# Reading an antibody interface on a DUF1508 domain, one mutation at a time

The surface covered here belongs to a DUF1508 domain-containing protein from Alphaproteobacteria. It is mixed ground: small greasy side chains, mostly alanine with some isoleucine and leucine, lie beside a few charged residues of both signs.

Target sequence: MALIDMKEKANESDAYRFRMLGNGVPVIVVVSRAAAQIAGGFHNNRAHFATLADAKHSKGDLEQKGSVLIDAADL

The binder is an antibody Fv, with a heavy chain variable domain (HC) and a light chain variable domain (LC). Each chain is numbered sequentially from its first residue.

Starting design, HC then LC: VH: QVQLVQSGAEVKKPGSSVKVSCKASGGSLSKSAISWVRQAPGQGLEWMGGIAVKSGMTNYAQKFQGRVTITADESTSTAYMELSSLRSEDTAVYYCARLSDLDALLDFWGQGTLVTVSS VL: DIQMTQSPSSLSASVGDRVTITCRASQSINKELNWYQQKPGKAPKLLIYAASNLGSGVPSRFSGSGSGTDFTLTISSLQPEDFATYYCQQDYSNSFTFGQGTKVEIK

The predicted pose of the binder on its target:
């Protein structure tokens, strides 16, 4: 099942954190500030980060607690 | 501690190109992003663009689109910025800076490279 | 491009003074604003990111505030080493523009 962005206001501190939903289960997506800057800004590129996060999630490429990290290396 | 070491000062003629290098010392750039910022004499800072080193994905400021090319060589931990069709107003100090991918609190800048464009 | 306008262009203050520098964006940038310090002949140094978060090793006398279009950098008690030029920068949308700078001189 593909992840669906919940479109909540992201937490914007040392990174951008937002939730996506997969089969009713929340998944935390973390986008680094470096990735956001190379992509041209977080807000204009949130859909692209969500697509990258869905792809990583489907491959099981997860952090220790089940979150999906999008950093510069993932672009 | 990682340091960014830039190539030396250059004197260029109008119409030519310059390519400035930025080498990581004491670490790797393979998971990093590198940005380029310039500063004309007595003027403020101006963001030029950046690169995600692993993928080669670039982002350029609109002002420099078409004249700037940013590249990276992961194997030598070196990033490059090339600016073409140089004009006198391109005289500036050019800085590279590494962006942290895990901690926005880190900010590593090169020492700067003076490029002088004169006839 | 989003224009960033700093005020004032320069100021002089005494050691111990509270110094306030403002930055205004031409459109809302939420909290996507960074502050840098630059001393003559040196590369810039990150002070504040995301409007209010201190960069690594930055003294607590520096603080940032604001959201939307109006942002403030404050130095609560100016020290001799704070002589520098200060720049704001938006990182909300490409081309990540800087303000024109504010030069702080110590009397």
């Amino acid at each position: 099942m593909a992840l669906i962005d919940m479109k909540e206001k992201a937490n914007e501190s040392d990174a951008y954190r937002f939730r996506m939903l997969g089969n009713g289960v929340p998944v935390i997506v973390v986008v680094s500030r470096a990735a956001a800057q190379i992509a041209g800004g977080f807000h204009n590129n949130r859909a692209h980060f969500a697509t990258l996060a869905d792809a990583k999630h489907s491959k099981g490429d997860l952090e220790q607690k089940g979150s999906v990290l999008i950093d510069a290396a993932d672009l | 501690q990682v340091q960014l070491v830039q190539s030396g000062a250059e004197v260029k003629k109008p119409g030519s190109s310059v390519k400035v290098s930025c080498k990581a010392s004491g670490g790797s750039l393979s998971k990093s992003a590198i940005s380029w910022v310039r500063q004309a004499p007595g003027q403020g800072l101006e963001w030029m663009g950046g690169i995600a080193v692993k993928s080669g994905m670039t982002n350029y400021a609109q002002k420099f689109q078409g004249r700037v090319t940013i590249t990276a060589d992961e194997s030598t931990s070196t990033a490059y910025m090339e600016l073409s069709s140089l004009r006198s107003e391109d005289t500036a100090v050019y800085y590279c800076a590494r962006l942290s991918d895990l901690d926005a609190l880190l900010d590593f800048w090169g020492q700067g490279t003076l490029v002088t464009v004169s006839s | 491009d989003i224009q960033m306008t700093q005020s004032p262009s320069s100021l002089s203050a005494s050691v111990g003074d509270r110094v306030t520098i403002t930055c205004r964006a031409s459109q809302s940038i939420n909290k996507e604003l960074n502050w840098y310090q630059q001393k003559p002949g040196k590369a810039p140094k990150l002070l504040i990111y995301a409007a209010s978060n201190l960069g690594s090793g930055v003294p607590s006398r520096f603080s940032g505030s604001g959201s939307g279009t109006d942002f403030t950098l404050t130095i609560s008690s100016l020290q001799p080493e704070d002589f520098a030029t200060y720049y704001c920068q938006q990182d909300y949308s490409n081309s990540f523009t800087f303000g024109q700078g504010t030069k702080v001189e110590i009397k």

In the starting model, HC A33, M57 and N59 pack on target I38, while HC A52 and M57 reach target L75. HC L99 packs on target A34 and Q37. HC D101 sits near target D71, a pairing of like charges. On the light chain, E32 and D91 form salt bridges with target R33, and F96 packs on target Q37, G40 and G41.

Structures and outcomes alike are computed: a model's view of the interface ranks each design, and no laboratory assay has tested any of them. Every trial mutates the baseline, meaning the best design so far.

1. What happens when CDR-H2 takes G50R and I51L on HC together? The pair is predicted to bind far worse, so the baseline stands. Before the change, G50 and I51 both lie at the edge of contact with target I38. Afterwards, the model cannot place either new residue with confidence. Arginine brings a long side chain where glycine has none, and crowding is a plausible reason. The two mutations came together, so the blame cannot be divided.

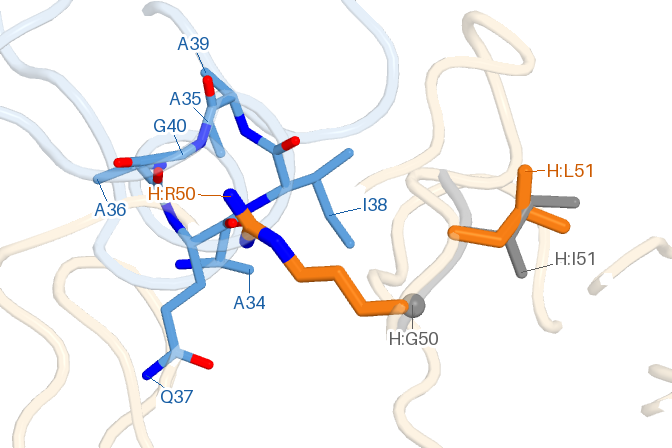
HC G50R and I51L near target I38 and Q37, with the old side chains in gray, the new ones in orange and the target's residues in blue. Only one of the repeated predictions is pictured each time, with dashes for its possible hydrogen bonds; the text follows the consensus of the predictions, so the two can differ.

2. Can HC A104P, in CDR-H3, work alongside LC E32R, in CDR-L1? This pair is predicted to bind better, and both mutations enter the baseline. A104 had no steady contact, whereas P104 packs on target R33, A34 and Q37. E32 gave up a salt bridge with target R33, contacts with target Y16 and an uneasy closeness to target E12. R32 now packs on target R33 despite their like charges. The binding pose also shifts, and HC L99 now packs on target A34 and I38. The added packing from proline may help, but the contacts do not show which mutation matters more.

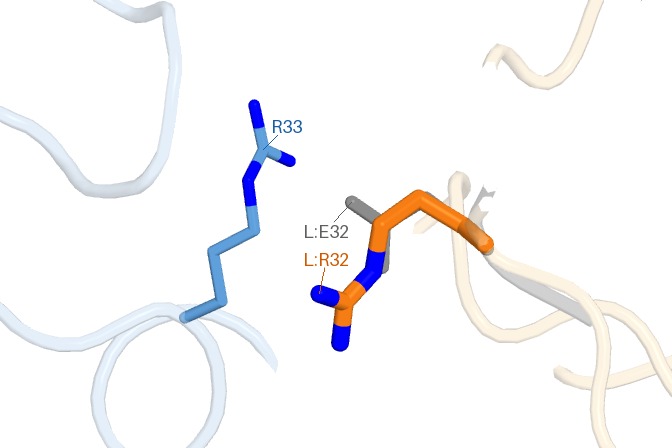
LC E32R beside target R33.

3. Does CDR-L3 tolerate Y92L and S93G on LC? Together they are expected to make a much weaker binder, and neither is kept. The contacts explain little of this. Y92 only grazed target R33 and S93 only grazed target Q37; L92 now brushes target Y16, and G93 has no steady contact. HC W47 even gains packing on target Q37. One possibility is that losing tyrosine's broad aromatic ring matters, though the pairing leaves that untested.

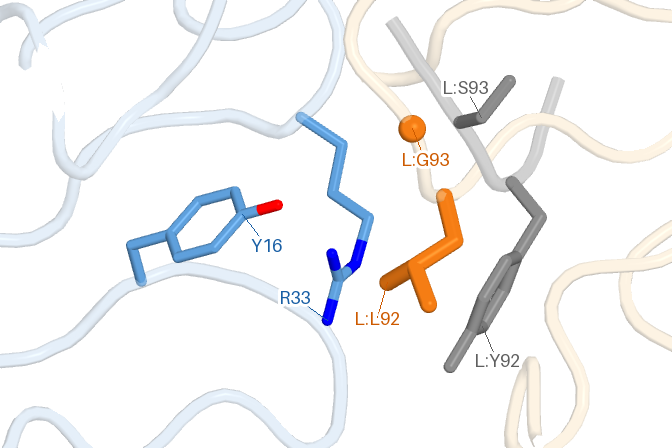
LC Y92L and S93G, with target Y16 and R33.

4. What does HC L99P do in CDR-H3? This single mutation brings a large predicted loss, and L99 stays in the baseline. In the baseline, L99 packs on target A34 and I38; P99 keeps no steady contact at all. The nearby approach of HC D101 to target D71 disappears too. Proline is smaller and more rigid than leucine, so it probably cannot fill the same greasy spot.

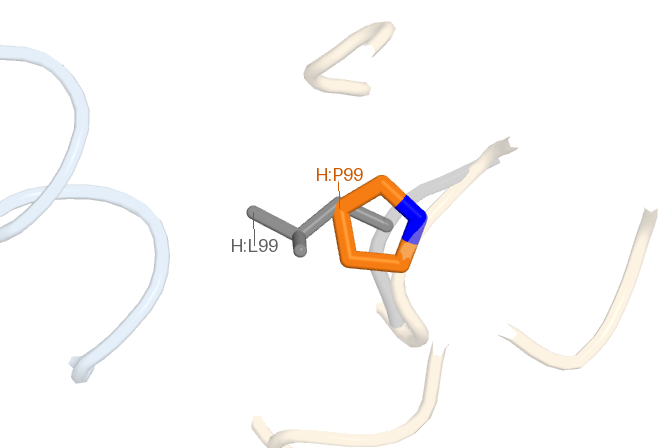
HC L99P, with no target residue close enough to be drawn.

5. How does the heavy chain respond to I34Y in CDR-H1 combined with N59E in CDR-H2? The double mutant ranks far worse, leaving the baseline unchanged. I34 makes no steady target contact, but N59 does real work: its side chain hydrogen-bonds to the backbone of target Q37 and packs on target I38 and G40. In the variant, neither new residue has a reliable modelled position. Glutamate's added length and charge may disrupt the asparagine's place, although the tyrosine could be just as responsible.

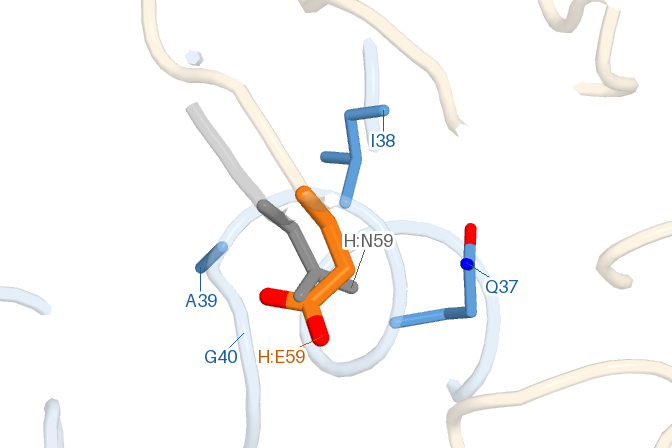
HC N59E around target Q37, I38, A39 and G40.

6. If proline is one way to change HC L99, what about the much larger side chain of L99W? It too is predicted to impair binding severely, and leucine remains. The packing of L99 on target A34 and I38 gives way to a tryptophan that the model cannot position with confidence. Tryptophan is greasy, so polarity is not the issue; its bulk is the likelier one. Set beside the proline result, this suggests that leucine's size suits the site.

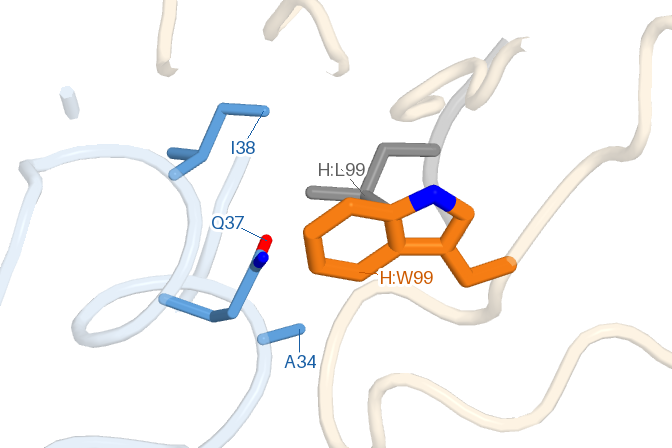
HC L99W near target A34, Q37 and I38.

7. Can HC position 50 in CDR-H2 carry an acid, as in G50E? Tested alone, the mutation is predicted to bind far worse, and the baseline keeps glycine. G50 merely skims target I38, and E50 has no dependable pose. Since the arginine pair at this position also failed to settle, the sign of the charge seems less important than the arrival of a sizeable side chain.

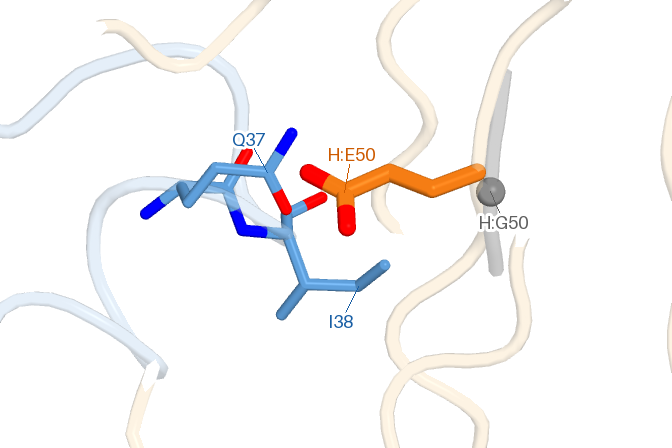
HC G50E near target Q37 and I38.

8. What do two conservative changes on HC do, S55T in CDR-H2 and D101E in CDR-H3? The combination is expected to be a weaker binder, so both original residues stay. T55 packs on target L75, which S55 barely reached. E101 packs on target S32 and D71, but the backbone hydrogen bonds that D101 made to target S32 and A72 are gone. HC L99 also loses target I38 as the pose shifts. Glutamate still places a negative charge near target D71, which may be part of the problem, though threonine's share is unknown.

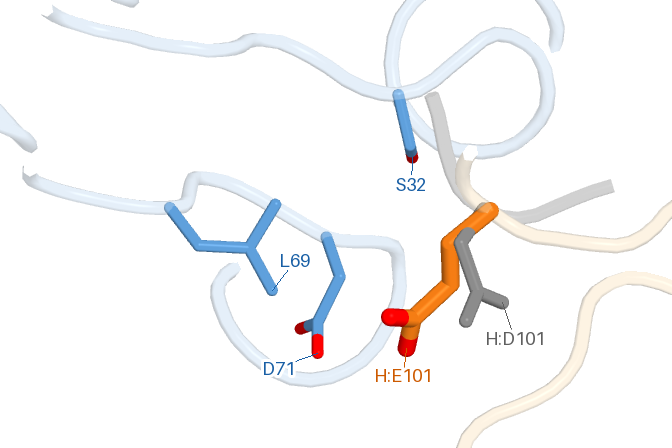
HC D101E beside target S32, L69 and D71.

9. Could a polar side chain replace the aromatic one at LC position 96 in CDR-L3, through F96Q? On its own, this gives a predicted loss, and phenylalanine is retained. Q96 still packs on target Q37 and adds a hydrogen bond to it. Elsewhere, however, the shifted pose costs HC P104 its packing on target R33 and A34, and LC N94 its backbone hydrogen bond to target Q37. The new polar contact probably does not make up for the lost aromatic surface.

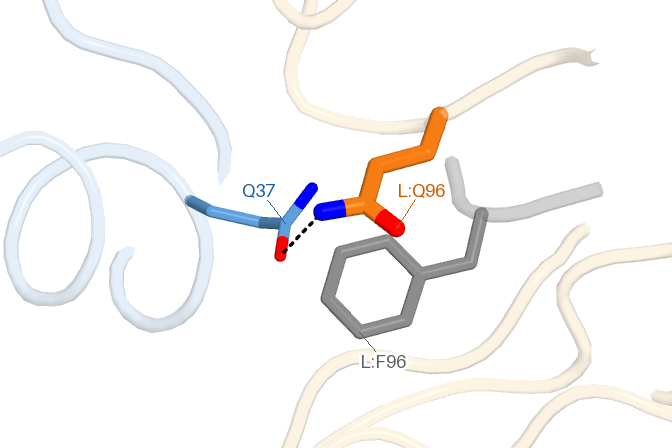
LC F96Q facing target Q37.

10. Does HC D103S matter at a CDR-H3 position on the fringe of the interface? It ranks worse, and D103 stays. The aspartate only just touches target A34, and the serine has no steady contact. The neighboring HC P104 also loses its packing on target A34. The effect may therefore be indirect, but these small changes do not fully account for it.

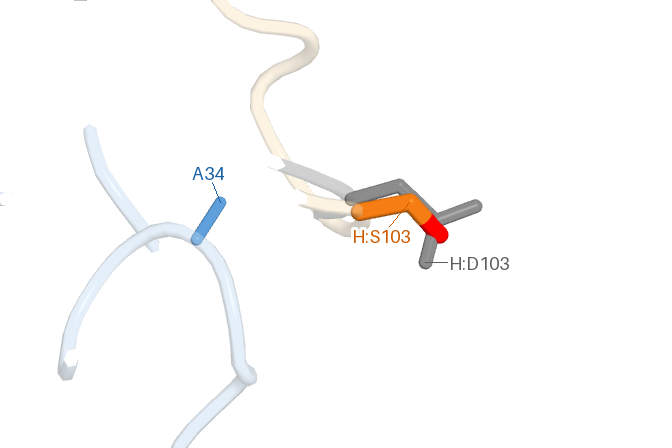
HC D103S near target A34.

11. What does HC L102Y do in the middle of CDR-H3? This single mutation gives a large predicted gain, and Y102 joins the baseline. L102 packed on target L69 and shared a backbone hydrogen bond with target A34. Y102 keeps both, then adds a hydrogen bond to target D14, packing on target S32, and backbone hydrogen bonds to target S32 and R33. Tyrosine is both aromatic and polar, which plausibly suits a spot between greasy L69 and acidic D14.

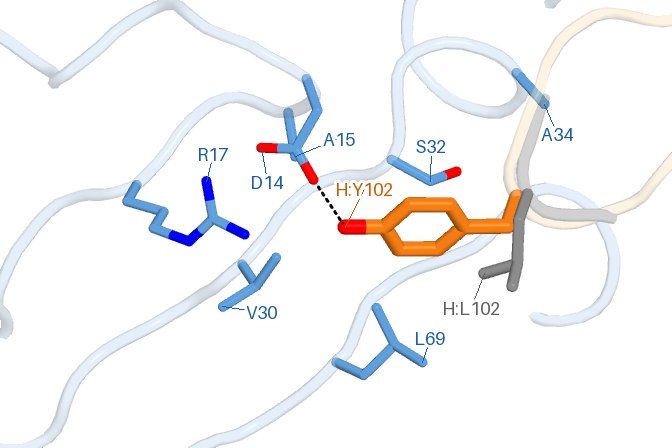
HC L102Y among target D14, S32, A34 and L69.

12. How does HC fare with A52G in CDR-H2 and D101V in CDR-H3? The pair is predicted to improve binding, and both mutations are carried forward. G52 only grazes target I38 and L75, where A52 had packed, while HC S55 now packs on target L75. V101 keeps the backbone hydrogen bonds to target S32 and A72, and it packs on target D71, A72 and A73. One backbone hydrogen bond from LC Y92 to target R33 is lost. Removing a negative charge near target D71 is a likely benefit, but glycine's contribution was not separated.

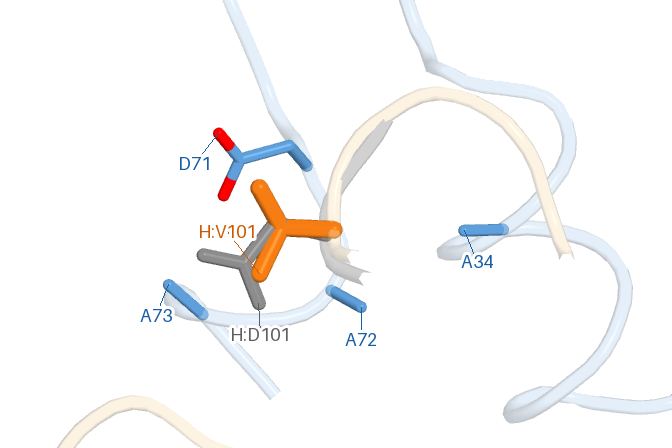
HC D101V against target D71, A72 and A73.

13. Can HC accept G50A in CDR-H2 while Y102L returns leucine to CDR-H3? Together they rank worse, so G50 and Y102 remain. A50 just brushes target Q37 and I38. L102 keeps its packing on target L69 and its backbone hydrogen bonds with target R33 and A34, but the hydrogen bond to target D14 and the packing on target S32 vanish. Losing tyrosine's polar contact is a reasonable explanation, while the cost of the alanine stays unclear.

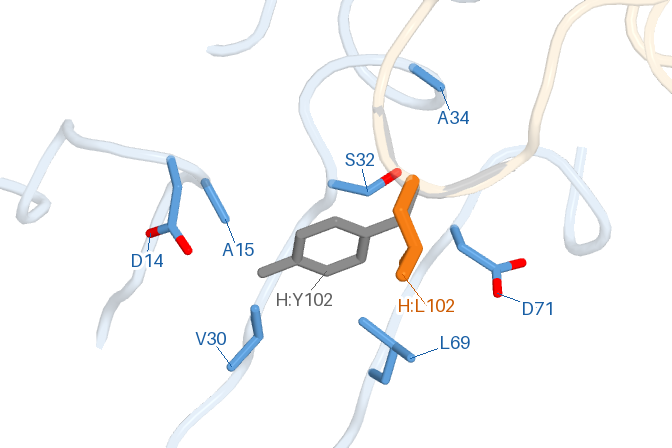
HC Y102L near target D14, S32 and L69.

14. Would an aromatic side chain make better use of HC position 50, through G50Y? Alone, it is predicted to be a far weaker binder, and glycine holds its place. Y50 does gain contacts, packing on target I38 and A72 where G50 scarcely touched I38. Yet the whole binding pose is now different. A large ring probably forces the antibody away from its earlier arrangement, so new local packing is no guarantee of a better predicted interface.

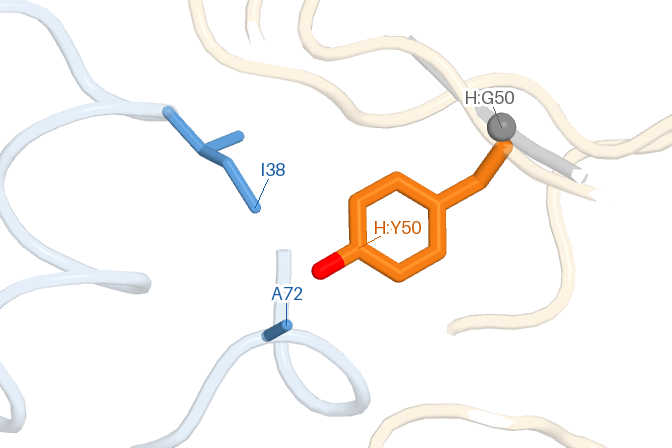
HC G50Y with target I38 and A72.

15. What follows from R32K in CDR-L1 and N94R in CDR-L3, both on LC? The pair carries a large predicted loss, and the baseline is unchanged. R32 had packed on target R33 and hydrogen-bonded to the backbone of target S13. N94 had packed on target Q37 and G40, with a backbone hydrogen bond to Q37. The model is unsure where either replacement sits. Arginine's extra bulk at position 94 may be disruptive, but the lysine cannot be cleared.

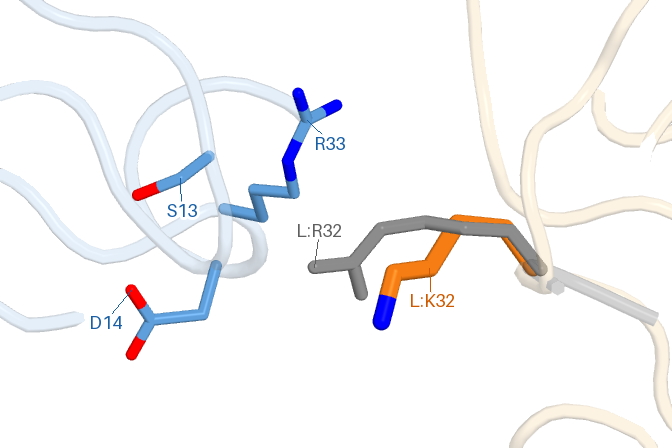
LC R32K near target S13, D14 and R33.

The overall best design is therefore the baseline left by trial 12. It carries HC A52G, D101V, L102Y and A104P, plus LC E32R, and is predicted to bind far better than the starting design.

Final design, HC then LC: VH: QVQLVQSGAEVKKPGSSVKVSCKASGGSLSKSAISWVRQAPGQGLEWMGGIGVKSGMTNYAQKFQGRVTITADESTSTAYMELSSLRSEDTAVYYCARLSVYDPLLDFWGQGTLVTVSS VL: DIQMTQSPSSLSASVGDRVTITCRASQSINKRLNWYQQKPGKAPKLLIYAASNLGSGVPSRFSGSGSGTDFTLTISSLQPEDFATYYCQQDYSNSFTFGQGTKVEIK

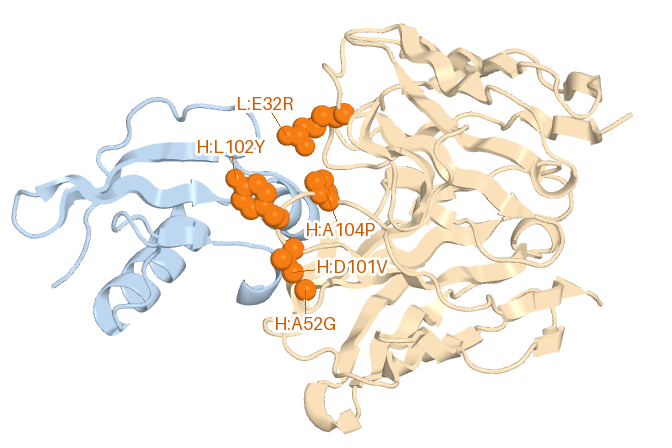
The whole final complex, with the target in pale blue, the binder in pale orange and the side chains that differ from the start shown as orange spheres.

What, then, does this target want from a binder? The predictions favor a CDR-H3 that does much of the work. At HC 99, leucine suits target A34 and I38, while proline and tryptophan both fare far worse. At HC 102, the predictions favor a side chain that is aromatic and polar, able to meet target L69, S32 and D14 together. At HC 101, a neutral, greasy residue looks better than an acid beside target D71, although both tests there included a second mutation. Proline at HC 104 adds packing, but it arrived with LC E32R, so its own value is uncertain.

In CDR-H2, the safest reading is to leave HC 50 as glycine: arginine, glutamate and tyrosine all rank far worse, and alanine, tested only with another change, brings no gain. HC N59 offers a useful polar side chain to the backbone of target Q37, and glutamate there is a doubtful swap. On the light chain, the predictions favor an aromatic residue at 96 and give no support for arginine at 94 or lysine at 32, though those last two were tried only together. Above all, the predictions advise against bulk where the fit is close, against negative charge near target D71, and against assuming that one more contact must improve the predicted binding.